# Reshaping a nanobody interface against ribosomal protein bL21

The target, bacterial large ribosomal subunit protein bL21: MHAVMETGGKQYRVTTGDVVQVEKCVGQVGDKVEIRSLLLLQDDQGVTVDPEQIKTAKVVGEILQQGRNRKVVVFKKKRRKNYRRTQGHRQAFTRLKILEIVK

The starting nanobody: EVQLVESGGGLVQAGGSLRLFCAASGFDFREYYFAWLRQAPGKRREWVALILRGGDTYYAKSVKDRFTISRDNAKNTVSLQMNSLKPEDTAIYFCAKRRLHRGIWTESWGQGTQVTVSS

The site combined hydrophobic strand residues of the target (V4, L39, L40 and V47) with V49 in a loop and P51 in a helix. Polar residues, including E6, Q11, R13 and S37, offered partners for hydrogen bonds. The nanobody engaged this surface through its three binding loops, CDR1 to CDR3, and part of its framework. Residues are numbered sequentially along each chain. All structures and binding effects described here were computed, and none was measured in a laboratory.

## Step 1: Y to H at position 59

Swapping Y for H at position 59 in CDR2 left predicted binding about the same. The tyrosine had only grazed target V47, and the histidine made no lasting contact, so there was probably little to lose. The starting design remained the baseline, the best design so far.

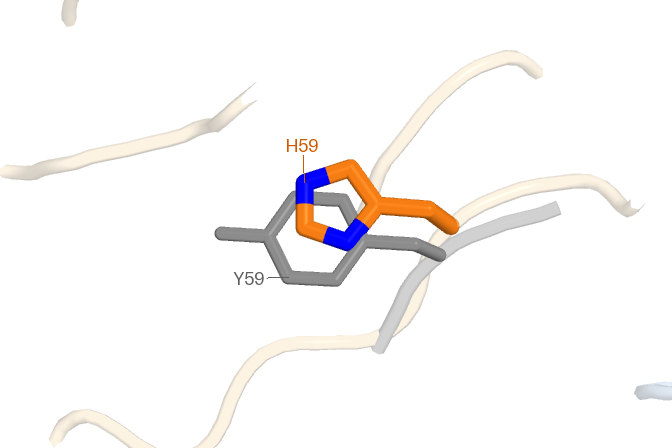
Y to H at position 59, with the old side chain gray and the new one orange; target residues, blue in close-ups, are too distant to appear here. These views use one predicted model apiece and draw its polar contacts as dashes; some don't hold up in repeat predictions, and the text doesn't count them.

## Step 2: L to M at position 100 and G to L at position 103

These CDR3 swaps were predicted to boost binding. L100 had rested against target S37, L38 and L39, and M100 kept the contacts with S37 and L39. G103 had scarcely reached target S37, whereas L103 packed against both R36 and S37. The added side chain plausibly helped by covering this target loop, although the step did not separate the swaps. Both entered the baseline.

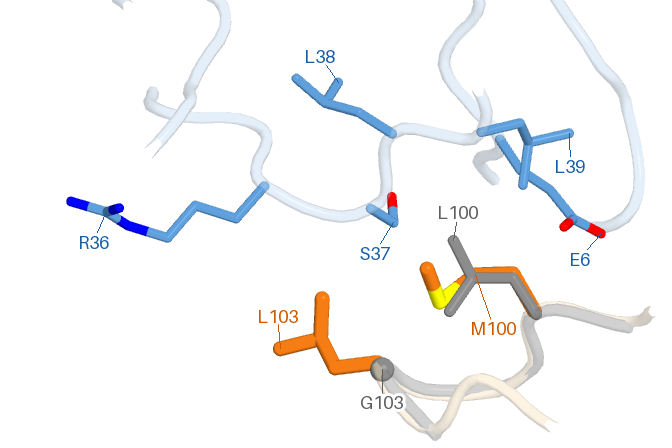
L to M at position 100 and G to L at position 103, beside target R36, S37, L38 and L39.

## Step 3: R to D at position 98

A large predicted loss followed the swap from R to D in CDR3. R98 had formed a hydrogen bond to the backbone of target V49, but the variant could not be placed reliably on the target. Aspartate is short, negative and unable to donate a side-chain hydrogen bond, so it probably could not replace that link. R98 stayed.

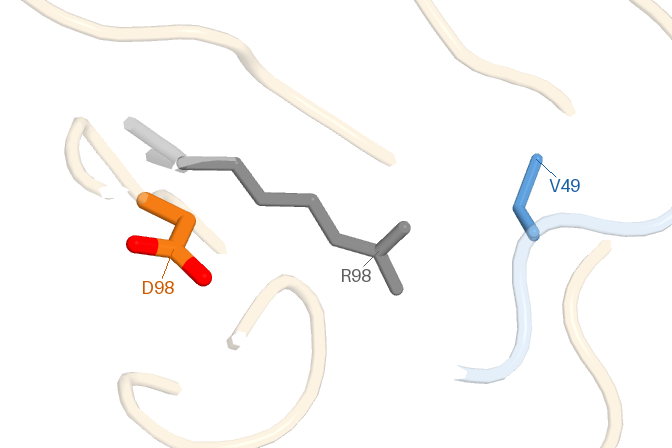
R to D at position 98, near target V49.

## Step 4: Y to F at position 33 and Y to A at position 58

With both tyrosines replaced, the nanobody was predicted to bind far worse, and its position became uncertain. In the baseline, Y33 of CDR1 lay against target L39, while Y58 of CDR2 hydrogen-bonded to target R13 and packed against L40, Q42 and V47. The swaps removed a hydroxyl from one and the whole ring from the other. Either could have mattered, and neither was kept.

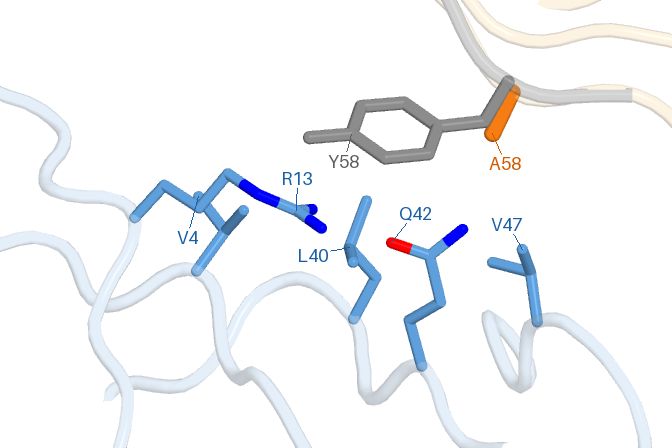
Y to A at position 58, laid onto the earlier pose near target R13, L40, Q42 and V47.

## Step 5: R to T at position 53 and W to I at position 105

Predicted binding was stronger with these two smaller residues. R53 in CDR2 had made a salt bridge to target E6 and hydrogen bonds to Q11 and the G9 backbone. T53 gave up E6 and G9 but still bonded to and packed against Q11. In CDR3, I105 touched target P51, as W105 had.

Elsewhere, binder L52, R98 and M100 gained packing against target Q11, P51 and L38, respectively. The reduced bulk may have let the loops settle closer, though neither swap could be credited alone. Both were carried forward.

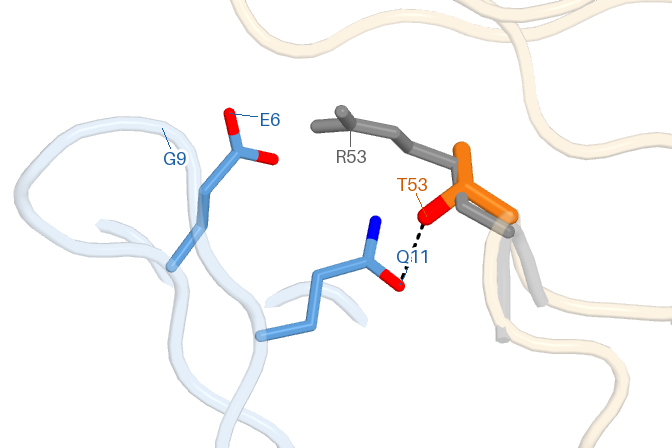
R to T at position 53, with target E6, G9 and Q11.

## Step 6: T to H at position 53

Changing T53 to H brought a predicted gain. Both residues hydrogen-bonded to target Q11 and packed against it, while binder L52 lost its contact with Q11. The imidazole ring may have fitted the glutamine better, but the contacts alone did not explain the improvement. H53 joined the baseline.

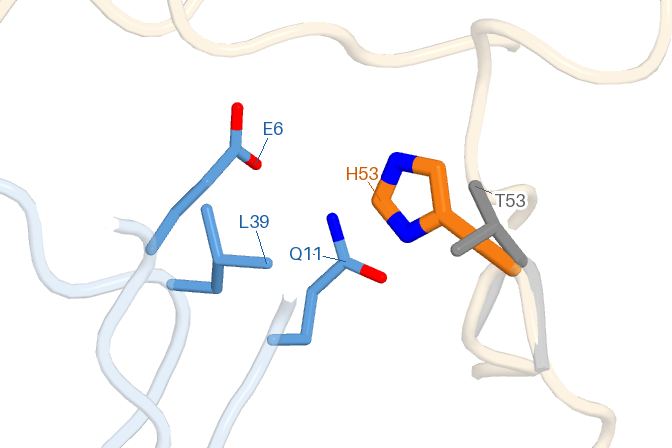
T to H at position 53, near target E6, Q11 and L39.

## Step 7: Y to F at position 33 and I to N at position 105

This pair was predicted to diminish binding sharply and was discarded. Y33 and I105 had covered target L39 and P51, respectively, but the variant gave no dependable model of the complex. Polar asparagine may have been a poor partner for the nonpolar proline ring. However, F33 had also appeared in step 4, so the missing hydroxyl remained a possible cause.

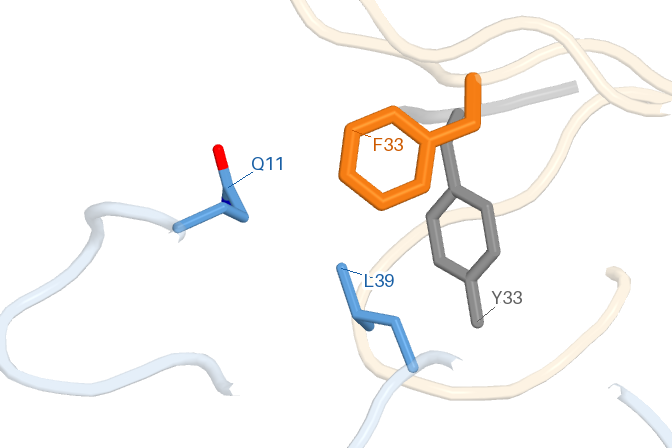
Y to F at position 33, beside target Q11 and L39.

## Step 8: H to Q at position 53 and L to G at position 103

The variant with Q53 and G103 was predicted to bind worse. Q53 lost the hydrogen bond to target Q11 and only brushed Q11 and L39. G103 gave up the packing on target R36 and barely reached S37. Two contact points thus thinned together, and a new contact between binder M100 and target E6 apparently did not compensate. The baseline stood.

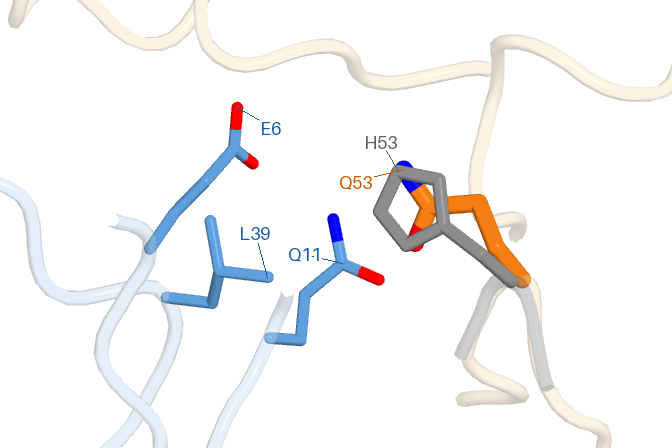
H to Q at position 53, with target E6, Q11 and L39.

## Step 9: M to L at position 100

Returning M100 to L made little difference to predicted binding. Leucine kept target S37 and L39 but lost L38, while binder I105 gained a contact with target I54. Either hydrophobic residue seemed adequate, suggesting that L103 had supplied most of the gain in step 2. The baseline retained M100.

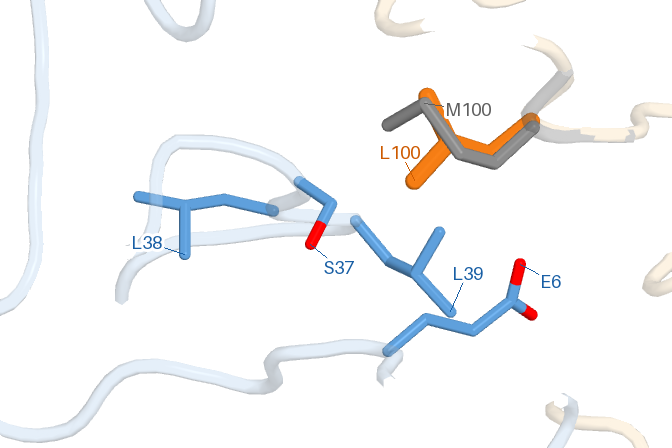
M to L at position 100, beside target S37, L38 and L39.

## Step 10: R to Y at position 98 and I to M at position 105

Predicted binding was much weaker after these CDR3 swaps, and neither was kept. Y98 barely met target V49, losing arginine's backbone hydrogen bond there and its packing on P51. M105 reached target L39 and I54 as well as P51.

Elsewhere, binder Y33 gained a hydrogen bond to the target L39 backbone, and binder L50 and E107 gained packing. However, binder H53 and K61 lost their hydrogen bonds to target Q11 and Q45, and M100 left target L38. The new contacts apparently could not replace the old ones.

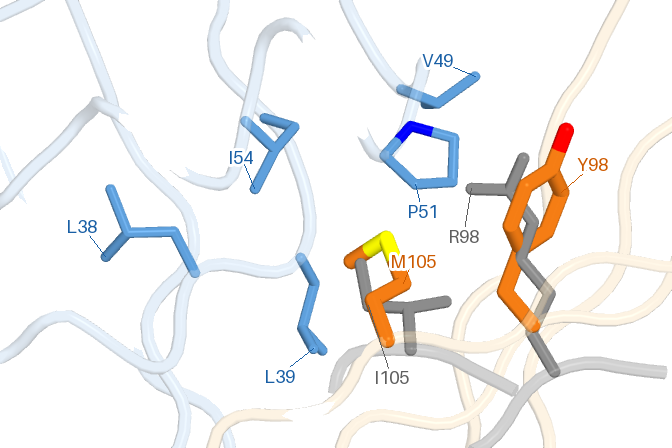
R to Y at position 98 and I to M at position 105, near target L39, V49, P51 and I54.

## Step 11: L to W at position 52 and R to M at position 98

Introducing W52 and M98 caused a large predicted loss, with no reliable placement on the target. L52 in CDR2 had packed against target V4, where tryptophan may have been too bulky. Methionine retained much of arginine's length but lacked its donor groups for the target V49 backbone. The two effects could not be separated, and both swaps were dropped.

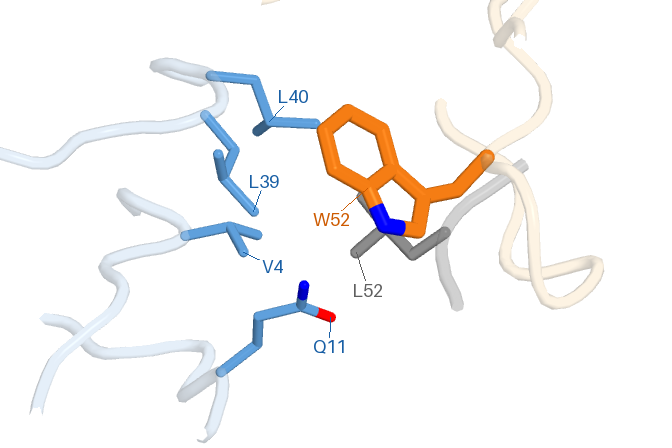
L to W at position 52, with target V4, Q11, L39 and L40.

## Step 12: L to F at position 52 and H to Q at position 53

Together, these CDR2 swaps were predicted to diminish binding. F52 kept target V4 and added L39 and L40, but Q53 again lost the hydrogen bond to target Q11. Binder M100 traded target L38 for E6, and I105 gained target L39. The resemblance to step 8 pointed toward Q53, although the effect of F52 alone remained unknown. The baseline was unchanged.

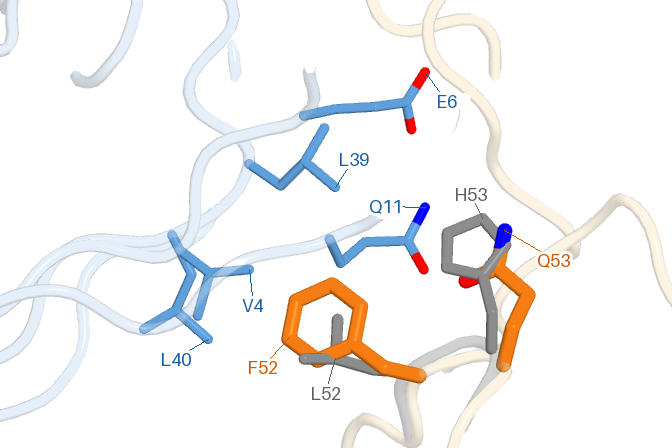
L to F at position 52 and H to Q at position 53, near target V4, Q11, L39 and L40.

## Step 13: L to T at position 52

With T in place of L52, the nanobody was predicted to bind far worse and had no well-defined bound position. Threonine is shorter and more polar than leucine, so it probably could not maintain the hydrophobic contact with target V4. This single swap exposed the sensitivity of the position, and L52 stayed.

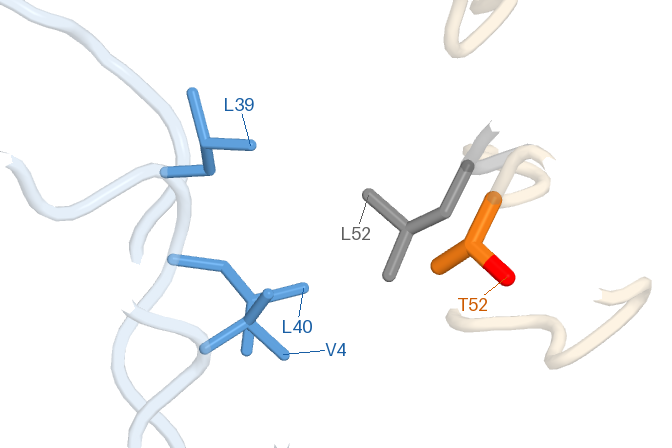
L to T at position 52, beside target V4, L39 and L40.

## Step 14: H to T at position 53 and T to S at position 106

Predicted binding was weaker with T53 and S106, so neither was adopted. T53 preserved the hydrogen bond and packing with target Q11, while binder M100 shifted from target L38 to E6. Position 106 in CDR3 made no stable target contact before or after. Given step 6, the removal of histidine was the likelier cause.

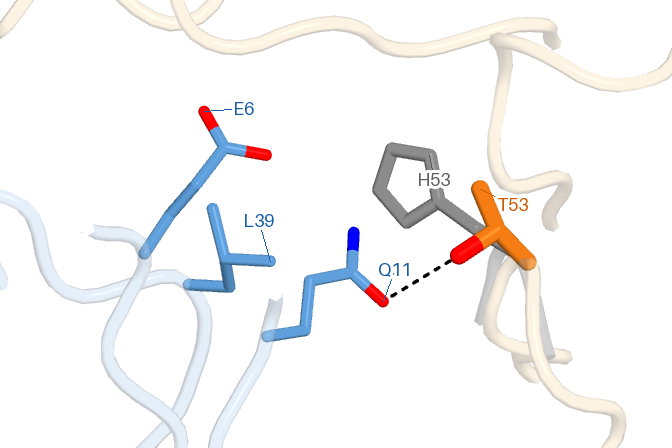
H to T at position 53, with target E6, Q11 and L39.

## Step 15: Y to I at position 58

The single swap from Y to I was predicted to diminish binding greatly. I58 still packed against target L40 and V47, but it lost the hydrogen bond to R13 and the contact with Q42. Hydrophobicity alone therefore seemed insufficient where tyrosine's ring and hydroxyl had served both nonpolar and polar neighbors. Y58 was retained.

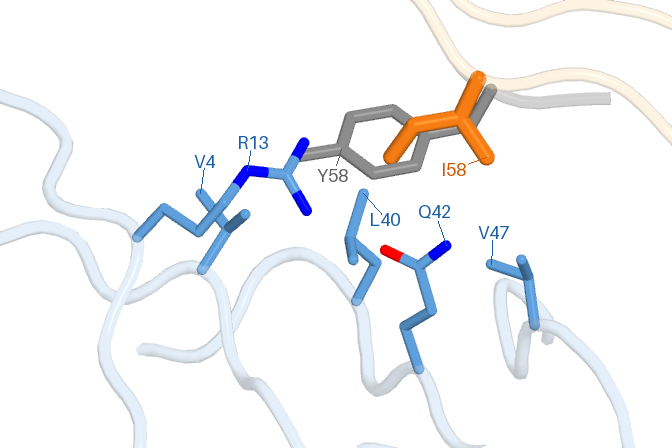
Y to I at position 58, near target R13, L40, Q42 and V47.

## Step 16: H to G at position 53 and Y to H at position 58

A large predicted loss accompanied G53 and H58, and the complex could not be modelled with confidence. Glycine removed the side chain that had engaged target Q11. Histidine at position 58 was aromatic but perhaps too short to span target L40, Q42 and V47 while reaching R13. Either swap could have contributed, and the baseline stood.

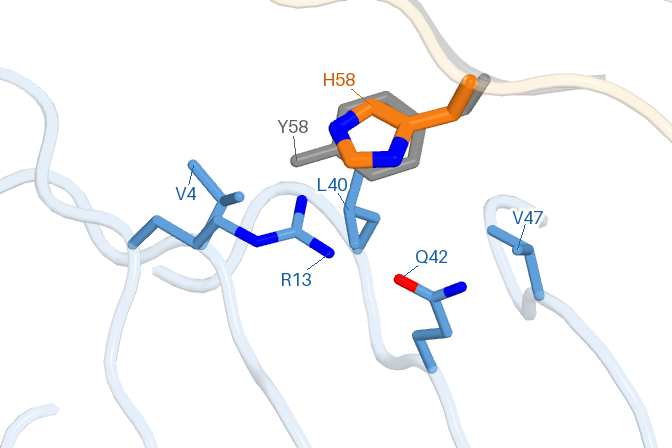
Y to H at position 58, beside target R13, L40, Q42 and V47.

## Step 17: R to G at position 98 and I to M at position 105

The combination of G98 and M105 was predicted to bind far worse and was set aside. No trustworthy bound structure emerged. R98 and I105 had both packed against target P51, and glycine had no side chain to bond with the V49 backbone. Step 3 made the loss of arginine a plausible cause, but M105 was never tested alone.

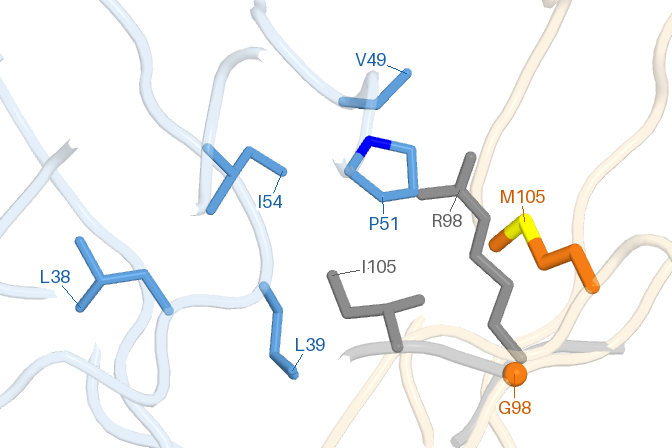
R to G at position 98 and I to M at position 105, laid onto the earlier pose near target V49, P51 and I54.

## The final design

The best design was the baseline established in step 6: EVQLVESGGGLVQAGGSLRLFCAASGFDFREYYFAWLRQAPGKRREWVALILHGGDTYYAKSVKDRFTISRDNAKNTVSLQMNSLKPEDTAIYFCAKRRMHRLIITESWGQGTQVTVSS

It carried R to H at position 53, L to M at position 100, G to L at position 103 and W to I at position 105. It was predicted to bind far better than the starting nanobody, and its interface was modelled with confidence.

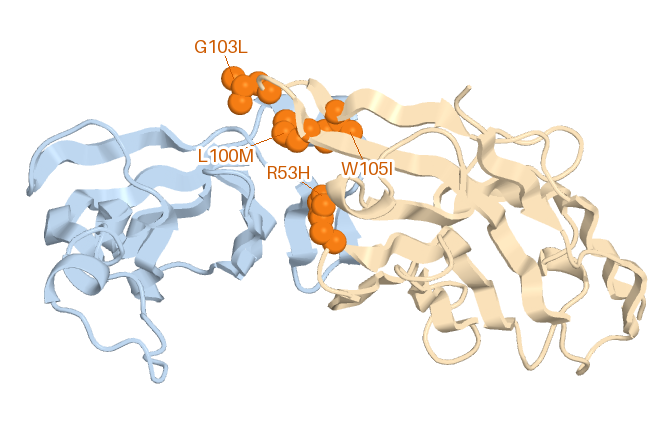
The final complex, with the target pale blue, the binder pale orange and the side chains that differ from the start as orange spheres.

## What the predictions favored

The most sensitive binder positions tested singly were 52, 58 and 98. The predictions favored hydrophobic leucine at 52 against target V4, tyrosine at 58 to bridge target R13 and the L40 and V47 patch, and arginine at 98 to reach the target V49 backbone.

Around these, they favored histidine at 53 beside target Q11, leucine at 103 over target R36 and S37, and either methionine or leucine at 100. Isoleucine at 105 appeared to suit target P51, though it was never isolated. Binder Y33 covered target L39, while the untested W47, L50 and K61 met the target stretch from Q45 to V49.

The predictions argued against a small polar residue at 52, a purely aliphatic one at 58, and replacing R98, since every variant lacking it was predicted to bind far worse. F33, Q53 and M105 also warranted caution, although each was tried only alongside another swap.